# Reading a Nanobody Interface on an Elongation Factor Domain

The target is the C-terminal domain of translation elongation factor EF-Tu/EF1A from an arthropod. This factor family brings aminoacyl-tRNA to the ribosome. The binder is a nanobody, a single antibody domain, and both chains are numbered sequentially as shown.

Target sequence: MVMAKPGTVKSHDHLETQVYVLSKEEGGRPKPFTSYFQPQMFCLTWDTSCQVTIPDKEMVMPGEDSKLILRLFKPMVIEQGQRFTLRDGMQTLGTGVVTKILPSLKEDDRQQLLEGKKAREKRLAAQSAKN

Starting design: QVQLVESGGGLVQTGGSLRLSCAASGRTFSIITMGWFRQAPGKEREFVSSIRLLFDLPFYANSVKGRFTISRDNAKNTVYLQMNSLKAEDTAVYYCAADDSRTRGTIREKNYDYWGQGTQVTVSS

Predicted complex (target, then binder):
Amino acid sequence: MVMAKPGTVKSHDHLETQVYVLSKEEGGRPKPFTSYFQPQMFCLTWDTSCQVTIPDKEMVMPGEDSKLILRLFKPMVIEQGQRFTLRDGMQTLGTGVVTKILPSLKEDDRQQLLEGKKAREKRLAAQSAKN
Amino acid sequence: QVQLVESGGGLVQTGGSLRLSCAASGRTFSIITMGWFRQAPGKEREFVSSIRLLFDLPFYANSVKGRFTISRDNAKNTVYLQMNSLKAEDTAVYYCAADDSRTRGTIREKNYDYWGQGTQVTVSS
């Protein structure tokens, strides 16, 4: 009996996916989104923020499906064919499937991604303190 | 271009079960969503269930959640509606419908361009 070798399960941070975005009547978020939108990806037992790129069109409307490139803020265990859910805060955005694992993000690209997240989080925190 | 044929309707007693089938033929490769609607005598046609085929993602009307299950057979271009714990209020003509990406969402009957002829389901005590 051959045991699986250490390191045979890989984390990934760069995914090509196909996603169905729920309509309002289906319980989804009622607003369209464009590239650089930052929802949360929920898969198995984990979740992470991610950044969306829409390669084939300018925006995705509720009730449409689209190819989405996802850049995960944290590398996560995932494989091609895995289904997942996207959410924007309390609202379900849609459900998707990983169609391809893309090359891992380079360190500079990850730093740019995370710097944007920190700036966004600082702005939202300051906004909440005013309310 | 797409033809839909329902089957599996009939007479059943309250608490019973039926399984409806909808076979699609023609240019079926373009179908992205299939759904079930029903119309009781004197009433408007209403949504029952739908499924986004690529994502295997079902939706249900509140009145049937927990009792009805939509499923599909990828190899046969067929969707099924398993109806359990049937009630008199489920009596209706059930229609299969299909959408090939011309509208957004899966719940409104206007989302669907192709319709079957319907199959009668009668629930009696």
């Amino acid at each position: 009996m051959v045991m699986a070798k250490p390191g045979t399960v890989k984390s990934h941070d760069h995914l090509e996916t196909q996603v169905y975005v729920l309509s309002k009547e289906e319980g989804g978020r009622p607003k369209p989104f464009t590239s650089y939108f930052q929802p949360q990806m929920f898969c198995l037992t984990w979740d992470t923020s991610c950044q969306v790129t829409i390669p084939d069109k300018e925006m995705v409307m509720p009730g449409e499906d689209s190819k989405l490139i996802l850049r995960l803020f944290k590398p996560m265990v995932i494989e091609q064919g895995q289904r997942f859910t996207l959410r924007d805060g309390m609202q379900t955005l849609g459900t998707g499937v990983v169609t391809k694992i893309l090359p891992s993000l380079k360190e500079d690209d990850r730093q740019q991604l995370l710097e944007g997240k920190k700036a966004r989080e600082k702005r939202l925190a300051a906004q909440s303190a005013k309310n | 271009q797409v033809q839909l044929v329902e089957s599996g309707g009939g007479l059943v007693q309250t608490g019973g079960s039926l399984r409806l089938s909808c076979a699609a033929s023609g240019r079926t490769f373009s179908i992205i969503t299939m759904g079930w609607f029903r119309q009781a005598p004197g009433k408007e046609r209403e949504f029952v269930s739908s499924i986004r085929l690529l994502f295997d993602l079902p939706f249900y009307a509140n009145s049937v959640k927990g009792r009805f299950t939509i499923s599909r057979d990828n190899a046969k271009n067929t969707v099924y509606l398993q109806m359990n714990s049937l009630k008199a209020e489920d009596t209706a003509v059930y229609y299969c419908a299909a959408d090939d990406s011309r509208t957004r969402g899966t719940i409104r009957e206007k989302n669907y361009d192709y319709w079957g002829q319907g199959t009668q389901v009668t629930v009696s005590s």

Structures and outcomes alike are computed, not measured, so read every effect on binding as a prediction from models.

The starting design leans on the target with two loops. CDR2 lies over strand residues of the target. Its Phe55 is the most connected residue, packing on Gln18, Val19, Tyr20, Asp65, Thr95 and Gly96, while its backbone hydrogen-bonds to Arg83. Around it, Arg52 packs on Tyr20 and forms a salt bridge with Asp65, Leu57 packs on Tyr20 and Thr95, and Phe59 packs on Tyr20, Leu22 and Glu26. CDR3 covers a more acidic area. There Arg104 pairs with the target's Glu64, Arg108 pairs with Glu25, Thr106 hydrogen-bonds to Glu26, and Ile107 packs on Glu25 and Glu26. This design is the first template; each variant is compared with the template of its moment.

## Where CDR2 and CDR3 meet the target

The first variant carries three mutations: L57F, F59K and I107M. In the template, Leu57 rests on the target's Tyr20 and Thr95, Phe59 on Tyr20, Leu22 and Glu26, and Ile107 on Glu25 and Glu26. The combination is predicted to weaken binding, so the template stays. None of the new side chains has a placement that can be trusted. Swapping a greasy ring for a charged lysine at 59 may cost packing on Tyr20 and Leu22, but the three changes cannot be separated here.

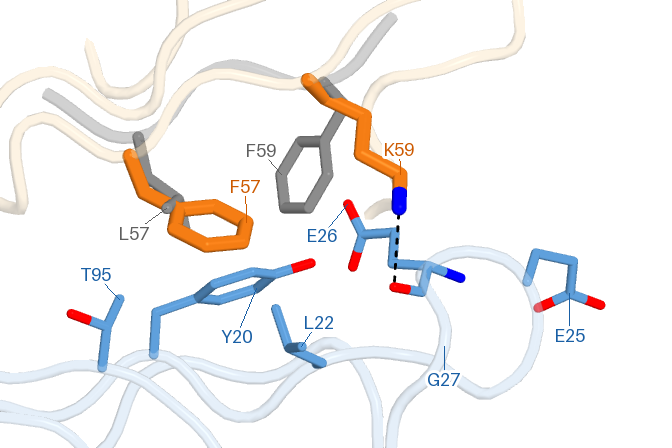
Close-up of L57F and F59K, old side chains gray, new ones orange and target residues blue, including Tyr20, Leu22, Glu26 and Thr95. In every panel, a dashed line is a polar contact in that particular model; only those that persist from model to model count as bonds in the text.

The next variant combines F55M, L57M and I107R. It replaces the well-connected Phe55, the Leu57 that touches Tyr20 and Thr95, and the Ile107 that lies against the two glutamates. It is predicted to impair binding, and the template is kept. The model leaves all three new residues without a dependable position. Methionine is nonpolar like phenylalanine but lacks the flat aromatic face, which may matter at 55; the grouping leaves that open.

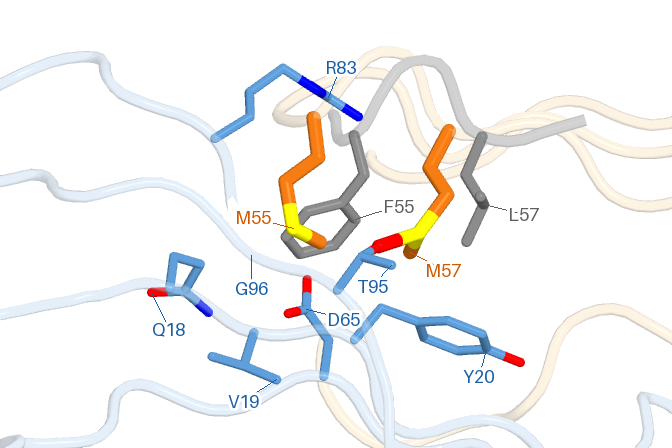
Close-up of F55M and L57M, with target residues including Gln18, Tyr20, Asp65, Arg83 and Thr95.

## CDR3 over the acidic residues

Now three CDR3 residues change together: R104G, G105W and T106L. Arg104 packs on the target's Met61, Gly63 and Glu64 and has its salt bridge with Glu64. Gly105 only grazes Tyr20, Ser23, Glu26 and Gly63. Thr106 hydrogen-bonds to Glu26 through both its backbone and its side chain. The variant is computed to be unfavorable, and the template does not change. The new side chains cannot be placed with confidence. One plausible cost is polarity: glycine cannot pair with Glu64, and leucine's side chain cannot hydrogen-bond to Glu26.

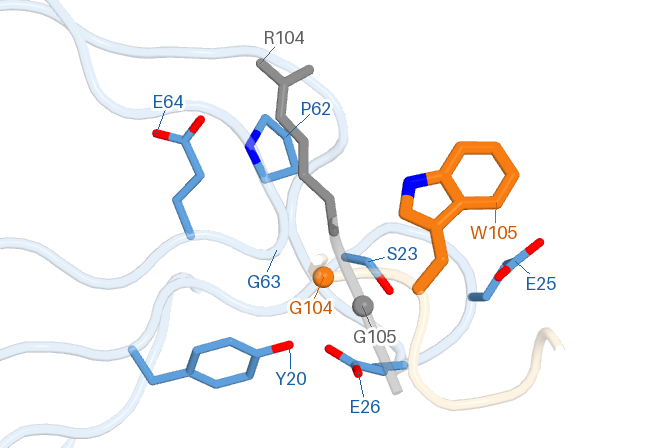
Close-up of R104G and G105W, the variant laid onto the earlier design's pose, with target residues including Tyr20, Glu26, Gly63 and Glu64.

A single mutation follows, I107R. Ile107 packs on Glu25 and Glu26, so an arginine would bring positive charge to two negative residues. On charge alone, one might expect a gain. Yet the change is predicted to destabilize the complex, and Ile107 remains in the template. No reliable pose emerges for Arg107, so the contacts cannot say why. Perhaps this spot values nonpolar packing over another charge, especially with Arg108 already paired to Glu25.

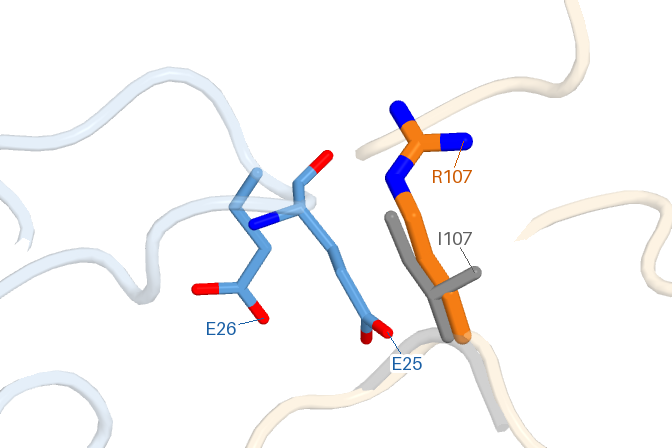
Close-up of I107R, the variant laid onto the earlier design's pose, with the target's Glu25 and Glu26.

## The tip of CDR2

This variant joins L54F and F55Y in CDR2 with R104L in CDR3. Leu54 makes only slight contact with the target's Gln18 and Arg83, Phe55 is the central packing residue, and Arg104 holds the salt bridge with Glu64. Together, the mutations are predicted to strengthen binding by a large margin, and the variant becomes the new template. Phe54 now packs on Gln18 and Val97. Tyr55 keeps the packing of Phe55 and adds a hydrogen bond to Asp65, though the backbone bond to Arg83 is absent from this model. Leu104 still packs on Gly63 and Glu64 without the salt bridge. Added aromatic surface and a new polar contact may outweigh the lost charge pair, but the share of each mutation is unknown.

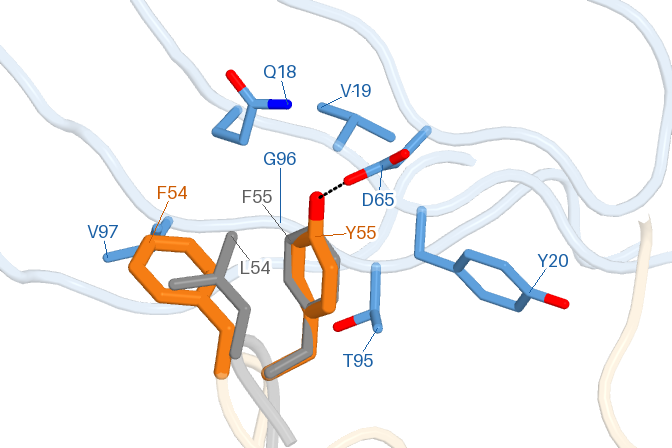
Close-up of L54F and F55Y, with target residues including Gln18, Tyr20, Asp65, Thr95 and Val97.

On this template, L57Y is tried alone. Leu57 packs on the target's Tyr20 and Thr95. The mutation is computed to be favorable, a plain gain, and Tyr57 enters the template. Its contacts move: it packs on Leu22 and Thr95 and no longer on Tyr20. Elsewhere, a backbone-to-backbone hydrogen bond between the binder's Gly105 and the target's Gly63 disappears. The larger aromatic side chain may gain enough from Leu22 to offset these losses.

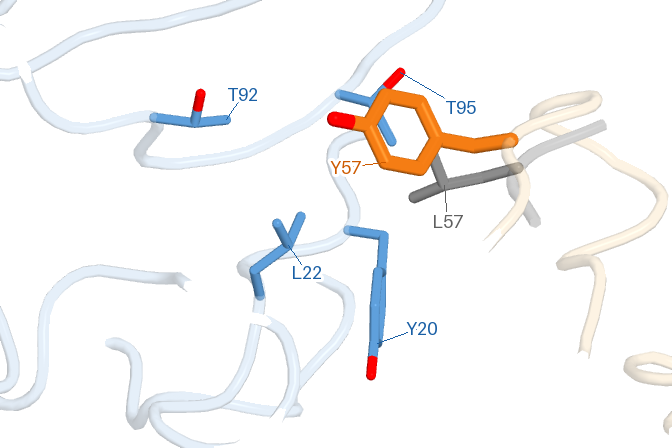
Close-up of L57Y, with the target's Tyr20, Leu22, Thr92 and Thr95.

Next come Y55Q and I107R as a pair. Tyr55 has its broad packing and its hydrogen bond to Asp65, and in this template its backbone again bonds to Arg83. Ile107 packs on Glu25 and Glu26. The pair is predicted to impair binding severely, and the template holds. Neither new side chain settles into a trustworthy pose. Glutamine is polar but has no ring, so it probably cannot replace tyrosine's packing. I107R was already unfavorable alone on the first template, so part of the loss may be its own.

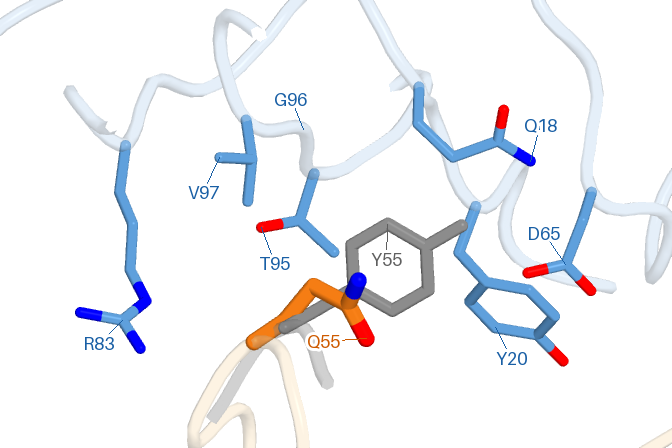
Close-up of Y55Q, the variant laid onto the earlier design's pose, with target residues including Gln18, Tyr20, Asp65 and Arg83.

## Around Tyr20, Leu22 and Asp65

The next variant has R52N and F59I in CDR2 and R102N in CDR3. Arg52 packs on the target's Tyr20 and pairs with Asp65. Phe59 packs on Tyr20, Leu22 and Glu26, while Arg102 has only a faint contact with Asp65. The trio is predicted to weaken binding greatly, leaving the template as it was. The new residues have no dependable placement. Asparagine is neutral and cannot form Arg52's salt bridge, a likely cost, but the effects of the three remain tangled.

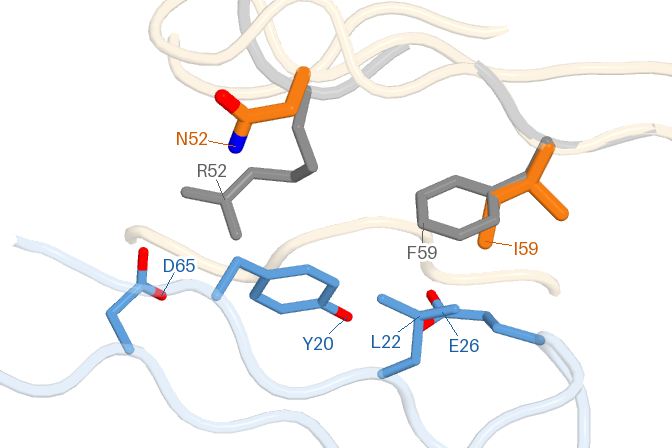
Close-up of R52N and F59I, the variant laid onto the earlier design's pose, with the target's Tyr20, Leu22, Glu26 and Asp65.

The single mutation I107Y returns to CDR3, where Ile107 lies against Glu25 and Glu26. A tyrosine would add a ring and a hydroxyl. The result is computed to be strongly unfavorable, and isoleucine stays. The model does not fix Tyr107 in a credible position, so the contacts offer no direct account. The bulk of a ring may simply suit this spot poorly.

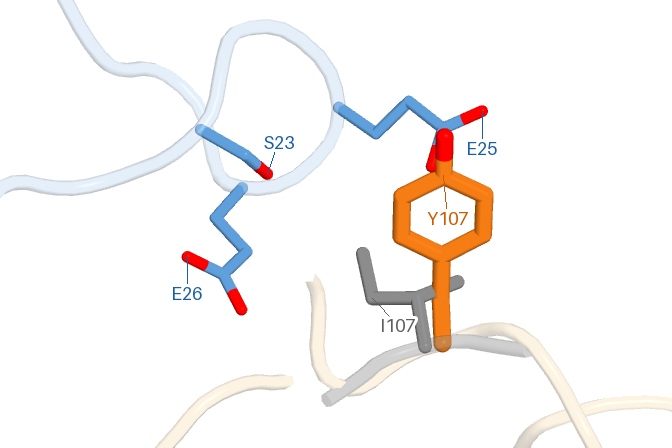
Close-up of I107Y, the variant laid onto the earlier design's pose, with the target's Ser23, Glu25 and Glu26.

Another trio combines Y55N, F59R and T106K. It affects Tyr55's wide packing and hydrogen bonding, Phe59's contacts with Tyr20, Leu22 and Glu26, and Thr106's two hydrogen bonds to Glu26. The variant is predicted to destabilize the complex by a wide margin, so it is set aside. None of its three new side chains is confidently placed. Two aromatic residues are lost at once, a plausible reason for the drop, although no single mutation can be blamed.

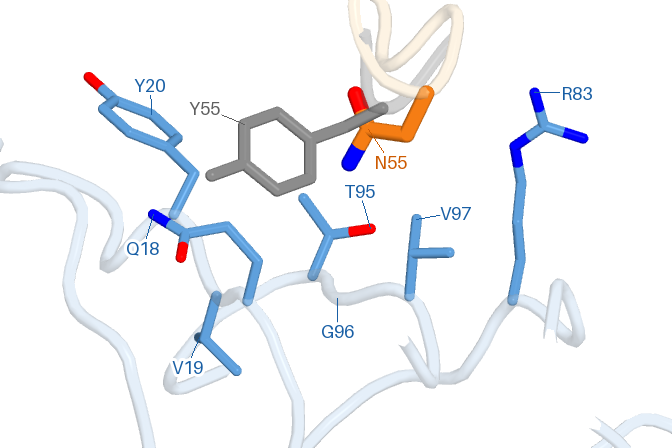
Close-up of Y55N, the variant laid onto the earlier design's pose, with target residues including Gln18, Tyr20, Arg83 and Thr95.

F59L then tests position 59 alone. Phe59 packs on the target's Tyr20, Leu22 and Glu26, and leucine is also nonpolar, but smaller and without a ring. This mild-looking swap is predicted to weaken binding strongly, and Phe59 stays. Leu59 packs only on Glu26. Tyr57 does pick up Tyr20, but Arg72 of the binder's framework now sits near the target's Arg83, like charge beside like charge. The lost contacts with Tyr20 and Leu22 suggest that the size of the aromatic ring matters here.

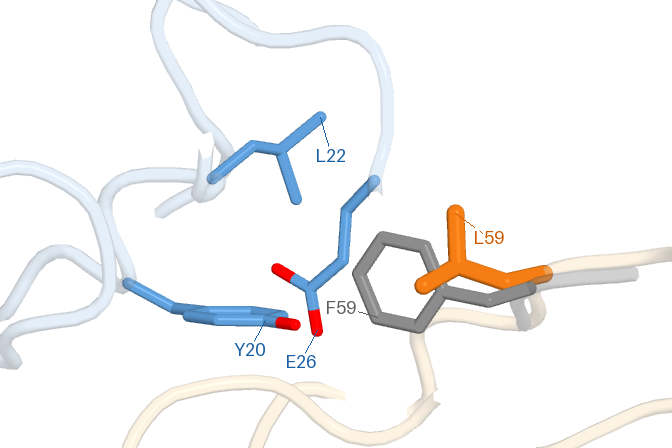
Close-up of F59L, with the target's Tyr20, Leu22 and Glu26.

Position 57 is revisited with Y57W. Tyr57 packs on the target's Leu22 and Thr95, and tryptophan offers a still larger aromatic system. The mutation is predicted to impair binding, and the template keeps its tyrosine. Trp57 packs on Thr95 but not on Leu22. The hydrogen bond between the backbones of Gly105 and the target's Gly63 returns, without rescuing the prediction. Losing Leu22 is a likely factor: more aromatic surface is no help if it misses its partner.

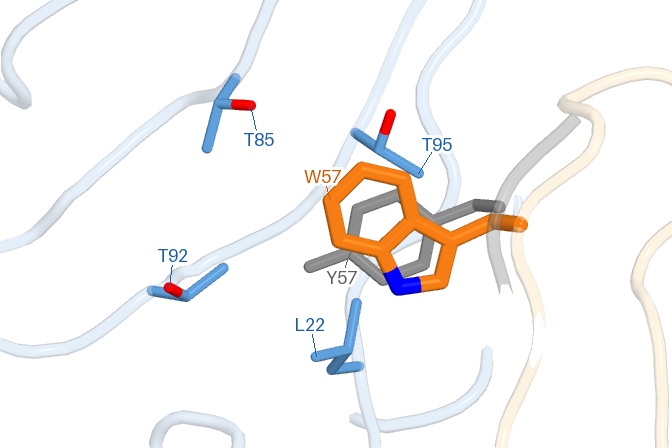
Close-up of Y57W, with the target's Leu22, Thr85, Thr92 and Thr95.

F59R now stands alone. Phe59's neighbors are Tyr20, Leu22 and Glu26, and the last could in principle attract an arginine. Even so, the change is computed to be highly unfavorable, and the template is unchanged. Arg59 has no clear resting place in the model. A charged chain probably fits poorly where Phe59 packs on Tyr20 and Leu22, whatever Glu26 might offer.

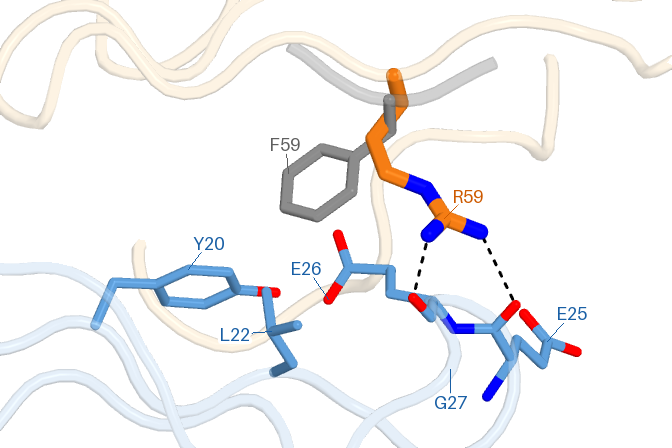
Close-up of F59R, with target residues including Tyr20, Leu22, Glu25 and Glu26.

R52N is also tested by itself. Arg52 packs on the target's Tyr20 and forms the salt bridge with Asp65. Removing the arginine is predicted to cause a large loss of binding, so it remains in the template. Asn52 is not placed with any certainty. The simplest inference is that a short, neutral side chain cannot supply the charge that pairs with Asp65.

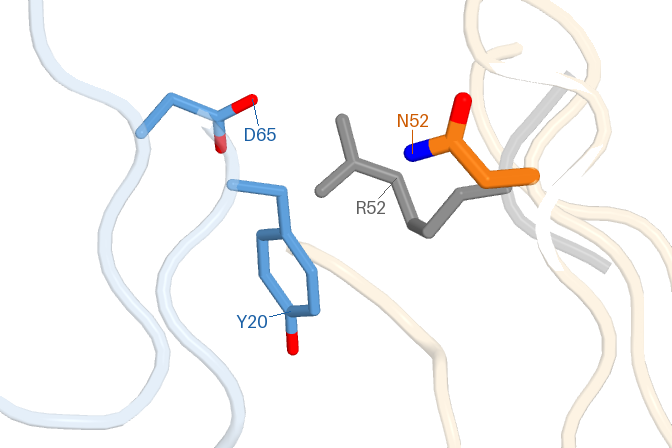
Close-up of R52N, the variant laid onto the earlier design's pose, with the target's Tyr20 and Asp65.

## CDR3 beside Glu25 and Glu26

Here R102K and I107M change together. Arg102 makes only a marginal contact with the target's Asp65, and Ile107 packs on Glu25 and Glu26. The pair is predicted to improve binding, a plain gain, and becomes the template. Lys102 has no steady contact with the target, while Met107 packs on the same two glutamates as before. The contacts therefore do not explain the gain, and neither mutation can claim it alone.

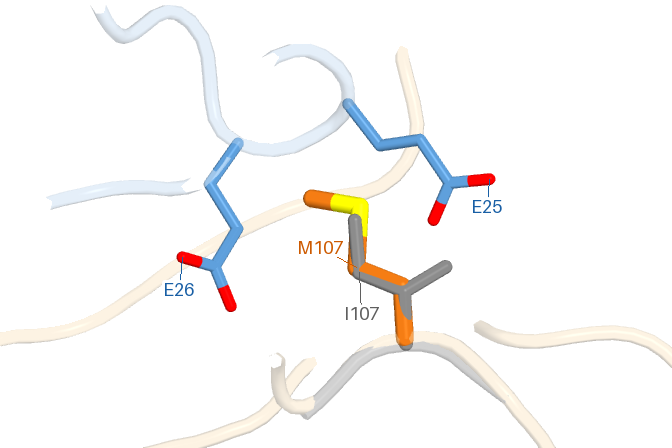
Close-up of I107M, with the target's Glu25 and Glu26.

The next variant brings Y57T, M107Y and R108W. Tyr57 packs on the target's Leu22 and Thr95, Met107 on Glu25 and Glu26, and Arg108 forms a salt bridge with Glu25. Together the changes are predicted to destabilize the complex severely, and the template stands. All three new side chains lack a reliable pose. Tryptophan carries no charge to pair with Glu25, one possible cost among several.

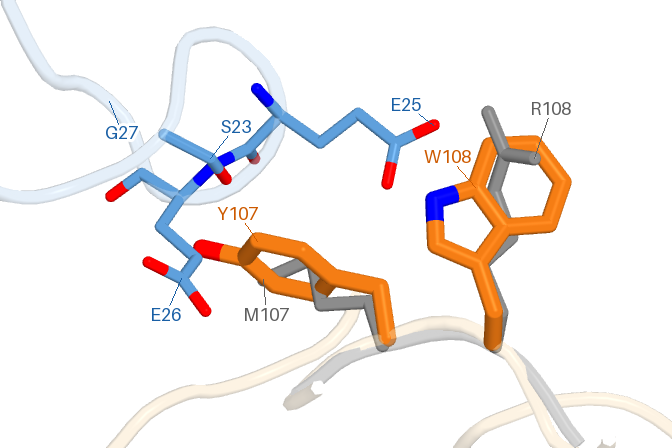
Close-up of M107Y and R108W, the variant laid onto the earlier design's pose, with the target's Ser23, Glu25, Glu26 and Gly27.

## The final template

The last template standing is the overall best. It carries L54F, F55Y, L57Y, R102K, R104L and I107M, and is predicted to bind far better than the starting design. Confidence in its modelled interface is only moderate.

Final design: QVQLVESGGGLVQTGGSLRLSCAASGRTFSIITMGWFRQAPGKEREFVSSIRLFYDYPFYANSVKGRFTISRDNAKNTVYLQMNSLKAEDTAVYYCAADDSKTLGTMREKNYDYWGQGTQVTVSS

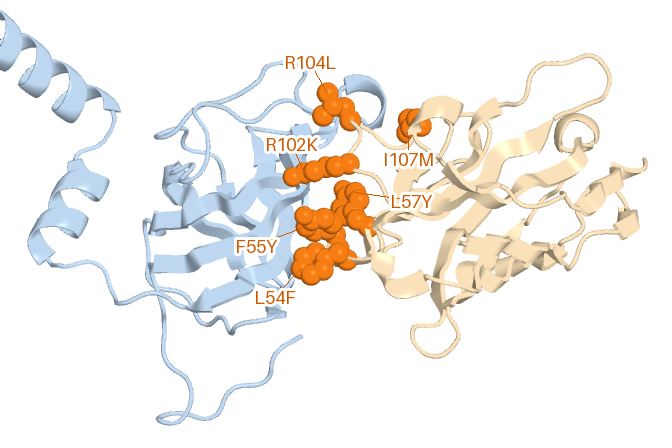
The whole final complex, target pale blue and binder pale orange, with the side chains that differ from the start as orange spheres.

## What this target wants from a binder

The predictions favor an aromatic CDR2 laid across the target's strands. Position 59 gives the clearest lesson: keep phenylalanine against Tyr20 and Leu22, since leucine and arginine each lose heavily on their own. At 57, tyrosine is favored over both leucine and tryptophan in single tests. At 55, tyrosine combines packing with a hydrogen bond to Asp65, and the variants with methionine, glutamine or asparagine there all lose, though always alongside other changes. Phenylalanine at 54 belongs to a favorable group, but its own effect is untested.

Charge helps where it has a defined partner. Arg52, facing Asp65, is worth keeping, as its single replacement by asparagine shows. Arg108 opposite Glu25 looks similar, with weaker evidence. Yet acidic neighbors do not automatically call for a positive side chain: I107R loses alone, and leucine at 104 appears in a strongly favorable group despite giving up a salt bridge.

At 107, the predictions favor a flexible or compact nonpolar side chain, methionine or isoleucine, and advise against arginine and tyrosine. Thr106, with its hydrogen bonds to Glu26, and the small Gly105 are sensible to keep, but their replacements were only tried in groups. Position 102 makes little contact and offers no firm rule.